Q: The target is the gamma subunit of a 2-oxoacid:ferredoxin oxidoreductase from Myxococcia, possibly just one domain of it: MLTRVRFGGLGGQGIVMAGSLLGEAATLAGLHAAGSNSYGAAARGTACRSDVVLSDVEIDYPHVTTADVLAVMSQAALDKYLPALAPGGLVFADDFSLRRAPEGNVAFHAVPATHVAVREFGSRQGANIVMLGVVLGATGVLAREPVEEAIRRTVRPRFHEANLRALALGFDLGRPLAAGGRS

The starting binder is an antibody Fv: VH: QVQLVQSGAEVKKPGASVKVSCKASGYTFIEYFINWVRQAPGQGLEWMGWINPFDGKTNYAQKVQGRVTMTADTSTSTAYMDLRSLRSDDTAVYYCAREDYDVDRDTWISLAVWGQGTTVTVSS VL: DIVMTQTPLSLSVTPGQPASISCKSSQSVVNALGRIELYWYLQKPGQPPQLLIYEASNRFSGVPDRFSGSGSGTDFTLKISRVEAEDVGIYYCMQDFDEPITFGQGTKVEIK

Co-folded model of the target and the binder:
């Protein structure tokens, strides 16, 4: 099984952290993982991405040129990365900054990741981890427990409770989406 | 633009209490933890604990556990540190501090913004 | 608790000459993604601490490029390439990898 995951957003939305946690978690779970990042400047409003290839066998091509899963936190990232979605690929988007849904017959799900983070934690920080949870719950690409462990190994102790809660809330948001495959 | 402005100097007797305030401006108060750090005269820096203004949760350094209460008033964007049963070795400058966020590196920067400090003198 | 040990504790430097301060932690302050939770502060006389370096090597906004940080794991160094009069004060390393947050003892830097 090989899955190509792309997180996209603006600088400052924690996109690289989300992808890095998934890659670390995949390694903790005994999978092969390869990742790469493209950074954007928040002051310029440019899209950034974090790509992760997950596989139960050795990865021969460690780059995401087309994605099986696209999780975005901005309209700019949706617009930029949607053309590289694989046939039958899934799109999850944080609805906070969306202005329009993608055109065409795309398996697209808008989710309230930023709204959940603000409601639960008083802050937009953590919305990236809600989005990570949505991907896990909707796709089953990886179990939640390795991601929880990756959080414990990378995040400062005072943020563990909030990030684990964000992951759990995102997971619960994603689970119903697995049954439909389309929005 | 982010500022932390603390209350003025205090002189106290042993056994008394002191309550230091830290008024925040230029940002959304509940989004950031407030840390307290003190410095006795001629000594280094000692972390005392933090408060999360969103939910009031705290974590205190062991040395002050049981004598300190940290609170936050979200209506005034003000954090407080209340230290009880004062001793002469509590004489120090008390600082509040908060994290900053590096949007270009997508990372949190610990203790980046500091208040000006509040001198507390405990003498008989 | 993670103990932070600075050397030297005092340093007297001729203006324009380099200075170097070592900080050792009692355990690694590097997280699983390779981010280093090591910070350097300068406290000028009569002022609160000011952040110089975060993540061991990144200069904070407004910090002159004569300040540089390096190191990984448990061994860290702050370098000042050319010491100026405004650099006088006490330098602290600090870790925020685990709680309690802990500081080194401080290194007093003076101009001779």
């Amino acid at each position: 099984m090989l899955t190509r995951v792309r997180f996209g957003g603006l600088g400052g939305q924690g996109i690289v952290m989300a992808g890095s946690l998934l890659g670390e978690a995949a390694t903790l779970a005994g999978l092969h993982a390869a990742g790469s990042n493209s950074y954007g400047a928040a002051a310029r409003g440019t899209a950034c991405r974090s790509d992760v290839v997950l596989s139960d066998v050795e990865i021969d091509y460690p780059h995401v040129t087309t994605a099986d899963v696209l999780a975005v936190m901005s309209q700019a990232a949706l617009d930029k990365y949607l053309p590289a979605l694989a046939p039958g690929g899934l799109v999850f988007a944080d609805d906070f900054s969306l202005r329009r849904a993608p055109e065409g017959n795309v398996a697209f799900h808008a989710v309230p990741a930023t709204h959940v983070a603000v409601r639960e934690f008083g802050s937009r920080q953590g919305a990236n981890i809600v989005m990570l949870g949505v991907v896990l719950g909707a796709t089953g690409v990886l179990a939640r427990e390795p991601v929880e462990e990756a959080i414990r190994r990378t995040v400062r102790p005072r943020f563990h409770e909030a990030n684990l809660r964000a992951l759990a809330l995102g997971f619960d948001l994603g689970r119903p989406l697995a049954a439909g495959g389309r929005s | 633009q982010v500022q932390l402005v603390q209350s003025g100097a205090e002189v106290k007797k042993p056994g008394a209490s002191v309550k230091v305030s830290c008024k925040a401006s230029g940002y959304t108060f509940i989004e950031y933890f407030i840390n307290w750090v003190r410095q006795a005269p001629g000594q280094g820096l000692e972390w005392m604990g933090w408060i999360n203004p969103f939910d009031g949760k705290t974590n205190y350094a062991q040395k002050v556990q049981g004598r300190v209460t940290m609170t936050a008033d979200t209506s005034t964007s003000t954090a407080y540190m209340d230290l009880r049963s004062l001793r002469s070795d509590d004489t120090a400058v008390y600082y509040c501090a908060r994290e900053d966020y590096d949007v270009d590196r997508d990372t949190w920067i610990s203790l980046a913004v500091w208040g000006q400090g509040t001198t507390v003198t405990v003498s008989s | 608790d993670i103990v932070m040990t600075q050397t030297p504790l005092s340093l007297s430097v001729t203006p324009g000459q380099p200075a170097s301060i070592s900080c050792k932690s009692s355990q690694s302050v590097v997280n699983a993604l390779g981010r280093i939770e090591l910070y350097w502060y300068l406290q000028k006389p009569g002022q609160p601490p000011q952040l110089l370096i975060y993540e061991a090597s990144n200069r904070f906004s407004g910090v002159p490029d004569r300040f540089s940080g390096s190191g990984s794991g448990t061994d860290f160094t702050l370098k000042i390439s050319r010491v100026e009069a405004e650099d006088v004060g006490i330098y602290y390393c600090m870790q925020d990898f685990d709680e309690p947050i802990t500081f080194g003892q401080g290194t007093k830097v003076e101009i001779k």

Where do they meet?

A: The site spans the target's Gly11 to Glu24, Arg119 to Gln125 and Arg153 to Glu161, plus Arg44, and mixes helices with loops. Binder residues are labelled VH or VL and numbered sequentially along each chain; unlabelled residues are the target's. All structures and binding outcomes here are computed, not measured.

Q: In VH CDR-H3, Asp104 grazes the target's Ala41 and Ala42, while VH Trp108 packs against Gln125 and hydrogen-bonds through its backbone to Arg156. Is VH D104N/W108Y predicted to outperform the starting design?

A: Yes, and it becomes the parent, the design that later substitutions build on. VH Asn104 brushes Tyr39 and Gly40, and VH Tyr108 keeps the tryptophan's contacts while adding Phe159. VH Asp106 trades a backbone hydrogen bond at Gly14 for one at Gly12, and VH Glu99 loses its Arg156 salt bridge and Phe159 contact. The new aromatic packing may help, but neither substitution can be credited alone.

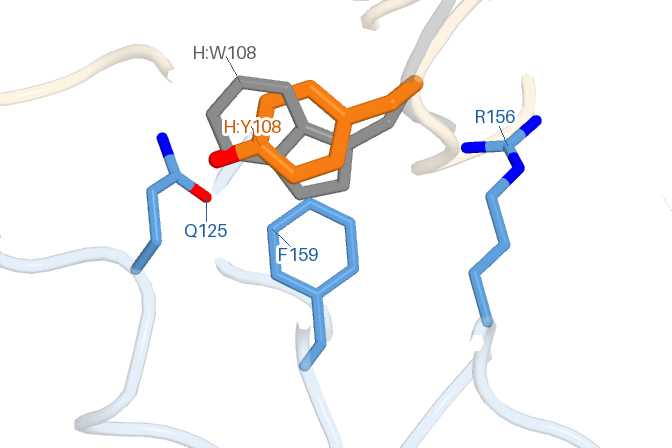
VH W108Y beside Gln125, Arg156 and Phe159, with the old side chain gray, the new one orange and target residues blue. In every panel, a dashed line is a polar contact in that particular model; the text goes by what most predictions agree on, which may be fewer bonds.

Q: VH Val103, in the same loop, rests against Gly11 and Gly12. Where does VH V103E land relative to the parent?

A: On par in the prediction, so valine stays. The glutamate packs on Gly12 and makes a backbone-to-backbone hydrogen bond with it, which requires no particular side chain.

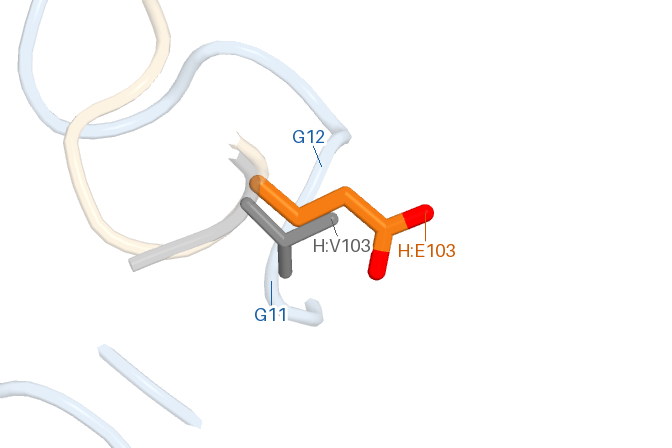
VH V103E near Gly11 and Gly12.

Q: VH Phe54, in CDR-H2, lies against Glu120, Phe121 and Gly122. What is the expected affinity change for VH F54G?

A: A large decrease. Glycine only skims Phe121. VH Glu31 leaves Ser123, and new contacts with Gln125 and Val16 elsewhere don't compensate. The ring probably supplies buried surface that glycine cannot.

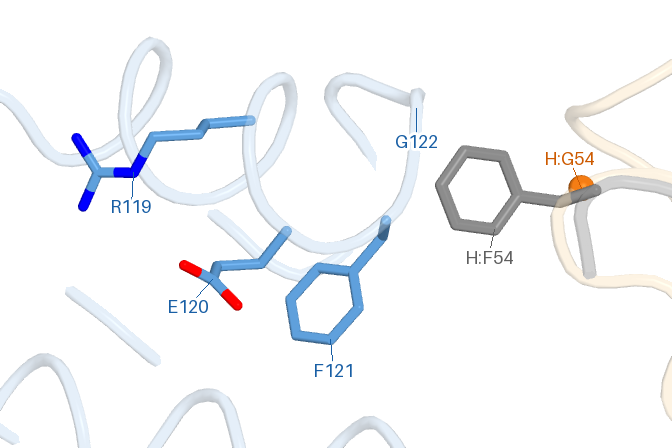
VH F54G alongside Arg119, Glu120, Phe121 and Gly122.

Q: VH Ser110, in CDR-H3, has only glancing contact with Arg156 and Arg158. Is VH S110G predicted to outperform the parent?

A: No, it underperforms. Glycine makes no consistent target contact. So little is lost that the contacts hardly explain it; a more flexible loop is one possibility.

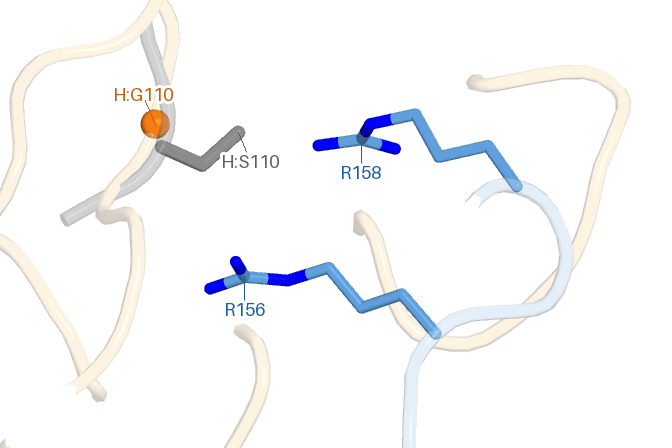
VH S110G near Arg156 and Arg158.

Q: VH Trp50, in CDR-H2, packs against Arg158. Where does VH W50Q land?

A: Far below the parent, with no reliable bound arrangement predicted. An indole offers arginine a broad, electron-rich face, which glutamine probably cannot replace.

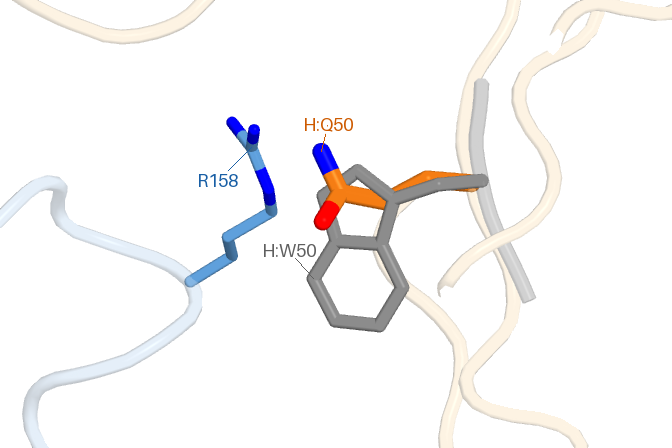
VH W50Q next to Arg158.

Q: VH Glu31, in CDR-H1, touches Ser123. What affinity change is expected for VH E31Y?

A: A large decrease, and the modelled complex becomes uncertain. The ring may crowd this loop, or the lost charge may matter, but one modest contact doesn't settle it.

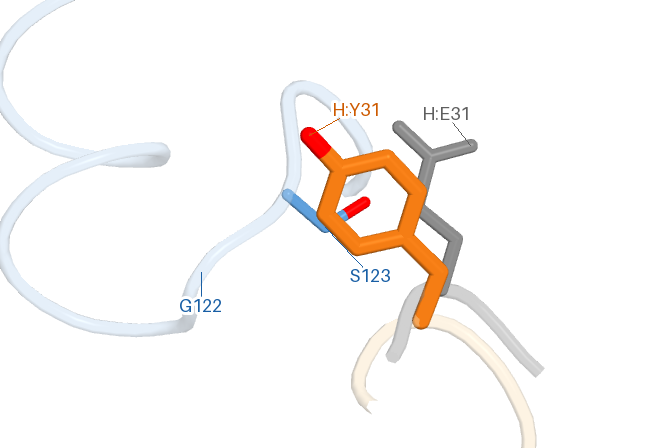
VH E31Y by Gly122 and Ser123.

Q: VH Phe33, in CDR-H1, packs against Arg158 and Phe159, and VH Phe54 covers Glu120 to Gly122. Does VH F33Y/F54D beat the parent in the prediction?

A: No, it falls far short, without a dependable placement on the target. Aspartate removes a ring and could put a negative charge near Glu120. That might suffice, so the tyrosine's effect is unknown.

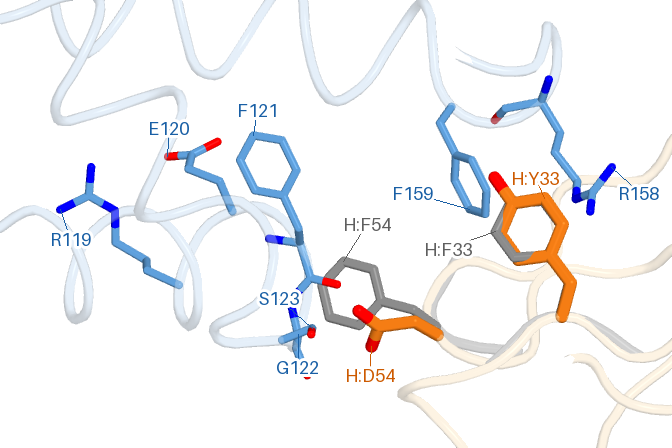
VH F33Y/F54D laid onto the parent's pose, with Arg119 to Ser123, Arg158 and Phe159.

Q: VH Phe33 shares Phe159 with VH Tyr108, which also contacts Gln125 and Arg156. Where does VH F33W/Y108I land?

A: Far below the parent in predicted binding, and how it would sit is unclear. Enlarging one ring and removing the other may spoil the fit around Phe159, though their effects can't be separated.

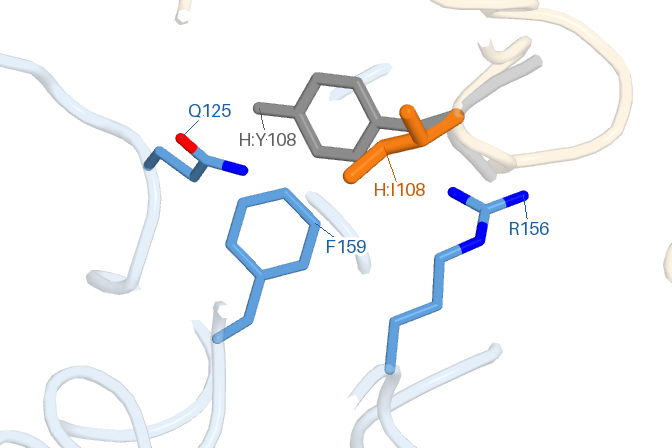
VH Y108I with Gln125, Arg156 and Phe159.

Q: VL Leu33, in CDR-L1, nestles against Ser20, Glu24 and Thr154. What is the expected affinity change for VL L33W?

A: A large decrease, with no convincing complex. Tryptophan may fit poorly where leucine tucks between two target helices.

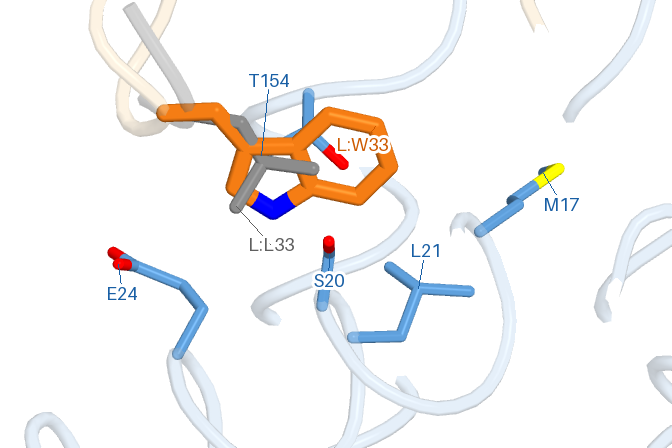
VL L33W among Met17, Ser20, Leu21, Glu24 and Thr154.

Q: VL Tyr39 hydrogen-bonds to Arg156, and VL Asp96, in CDR-L3, forms salt bridges with Arg156 and Arg158. Is VL Y39V/D96G predicted to outperform the parent?

A: No, it does far worse and has no well-defined binding mode. Neither new side chain can hydrogen-bond or offset charge, probably leaving the arginines short of partners. Which loss matters more is unresolved.

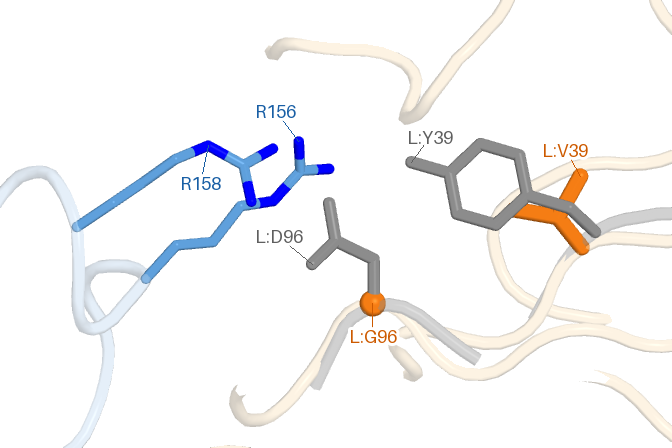
VL Y39V/D96G facing Arg156 and Arg158.

Q: Back at VL Leu33, against Ser20, Glu24 and Thr154, where does VL L33Q land?

A: Far below the parent, again with an uncertain predicted complex. Glutamine is near leucine's size but polar. Together with the tryptophan result, this suggests the spot needs both moderate size and nonpolar character.

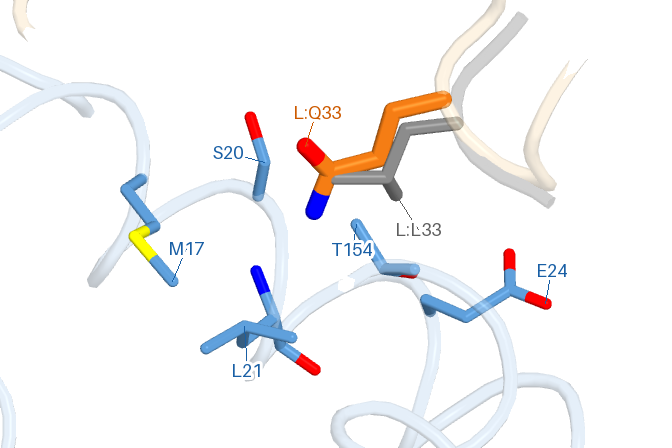
VL L33Q among Met17, Ser20, Leu21, Glu24 and Thr154.

Q: VH Asp106, in CDR-H3, hydrogen-bonds to the Gly12 backbone and packs against Gly14. What affinity change is expected for VH D106G?

A: A large decrease. Glycine keeps no lasting contact, although VH Tyr101 picks up a hydrogen bond to the Gly12 backbone. A glycine-rich loop leading into a helix exposes backbone NH groups, which probably suit a carboxylate.

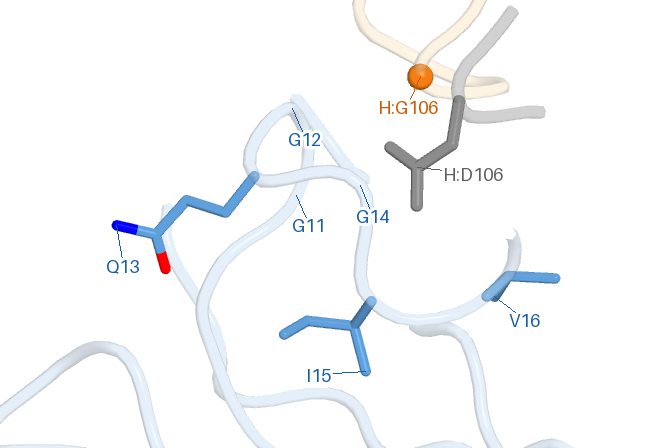
VH D106G beside the stretch from Gly11 to Val16.

Q: VL Asn31, in CDR-L1, packs on Thr154 and hydrogen-bonds to its backbone. Is VL N31R predicted to outperform the parent?

A: Yes, and it becomes the new parent. The hydrogen bond goes, but arginine lies along Thr154, Val155 and Arg156, and VL Glu37 gains packing against Arg156. The broader contact seems to outweigh having a positive charge near Arg156, perhaps because nearby binder carboxylates soften the repulsion.

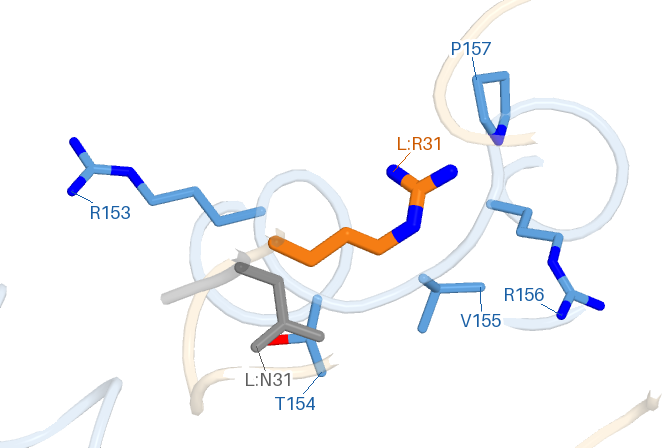
VL N31R along Arg153 to Pro157.

Q: VH Phe33 packs on Arg158 and Phe159, while VH Ser110 grazes Arg156 and Arg158. Where does VH F33P/S110Y land against this parent?

A: Far below it, with no trustworthy placement predicted. Proline removes an aromatic face and constrains the backbone, while tyrosine could crowd the arginines. Either might be responsible.

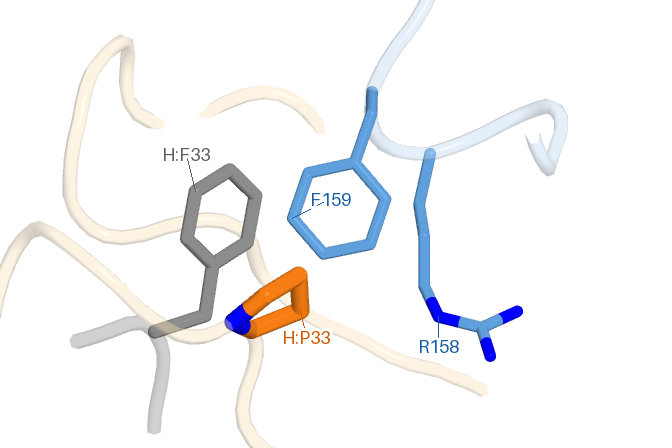
VH F33P near Arg158 and Phe159.

Q: VH Phe54 covers Glu120 to Gly122, and VH Glu99, in CDR-H3, pairs with Arg158. What is the expected affinity change for VH F54V/E99Y?

A: A large decrease. Valine reaches Phe121 and Gly122 but not Glu120, and tyrosine packs on Phe159 without the salt bridge. VH Tyr101 loses its packing on Gln125, while VH Glu31 gains a bond to Gln125 and VH Asp106 reaches Val16. Reduced coverage and lost charge pairing could both contribute.

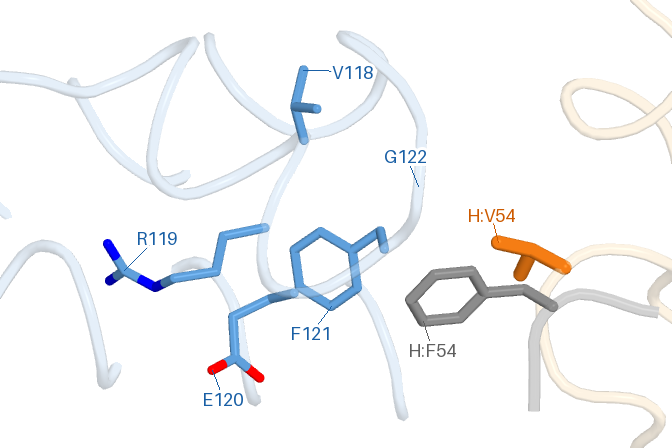
VH F54V alongside Val118 to Gly122.

Q: VL Arg31 runs along Thr154, Val155 and Arg156. Does VL R31H beat the parent in the prediction?

A: No, it underperforms, so arginine stays. Histidine touches Thr154 and hydrogen-bonds to the Arg153 backbone, but misses Val155 and Arg156. As with asparagine, a hydrogen bond appears to be worth less here than reach.

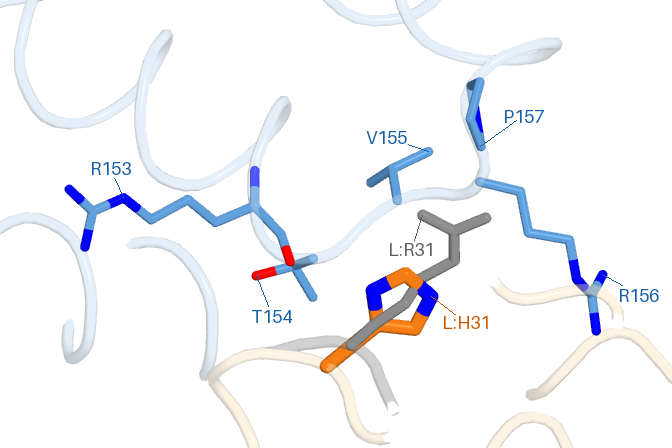
VL R31H along Arg153 to Pro157.

Q: In this parent, VH Val103 packs on Gly12 and Arg44 and shares a backbone hydrogen bond with Gly12. Where does VH V103E land now?

A: On par in the prediction, and it isn't kept. Glutamate retains only the Gly12 packing and forms no salt bridge with Arg44. This position seems to tolerate either residue.

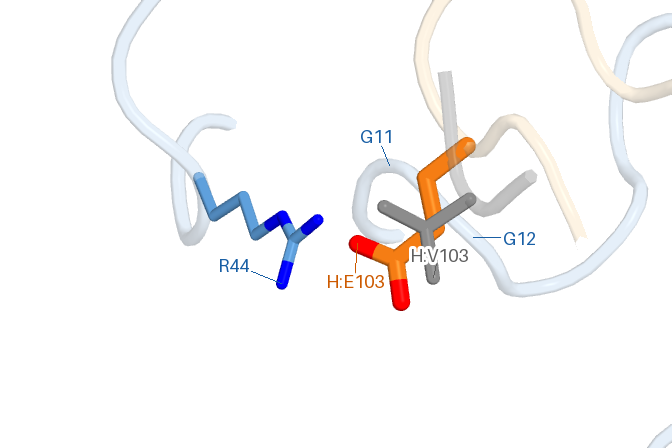
VH V103E near Gly11, Gly12 and Arg44.

Q: Which design is best overall?

A: The one carrying VH D104N/W108Y and VL N31R, predicted to bind far better than the start, with a confidently modelled interface: VH: QVQLVQSGAEVKKPGASVKVSCKASGYTFIEYFINWVRQAPGQGLEWMGWINPFDGKTNYAQKVQGRVTMTADTSTSTAYMDLRSLRSDDTAVYYCAREDYDVNRDTYISLAVWGQGTTVTVSS VL: DIVMTQTPLSLSVTPGQPASISCKSSQSVVRALGRIELYWYLQKPGQPPQLLIYEASNRFSGVPDRFSGSGSGTDFTLKISRVEAEDVGIYYCMQDFDEPITFGQGTKVEIK

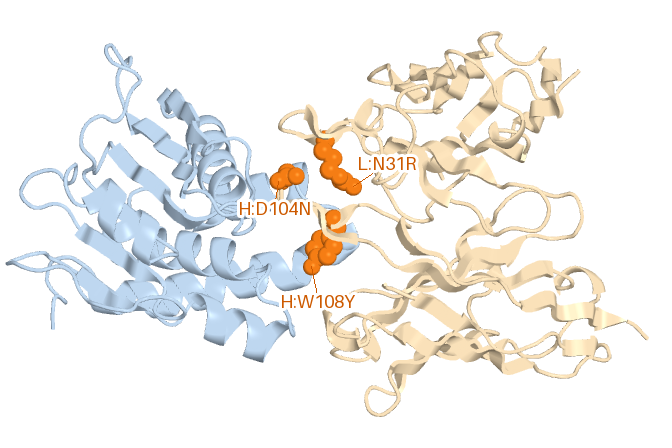
The whole final complex, target pale blue and binder pale orange, with side chains that differ from the start as orange spheres.

Q: What does this target want from a binder?

A: The predictions favor surrounding Arg156 and Arg158 with acids and aromatics. VL Glu37 and VL Tyr39 meet Arg156, VH Glu99 and VL Glu99 meet Arg158, and VL Asp96 bridges both. VH Trp50 and VH Phe33 pack on Arg158, with the latter joining VH Tyr108 at Phe159. Of these, only VH Trp50 is tested alone.

Around that core, they favor a ring at VH 54 over Glu120 to Gly122, aspartate at VH 106 for the glycine-rich loop, a medium nonpolar side chain at VL 33, and arginine's reach at VL 31. VH 103 accepts valine or glutamate. They disfavor glycine at VH 54, 106 or 110, tyrosine in place of VH Glu31, tryptophan or glutamine at VL 33, and stripping away the partners of the two target arginines.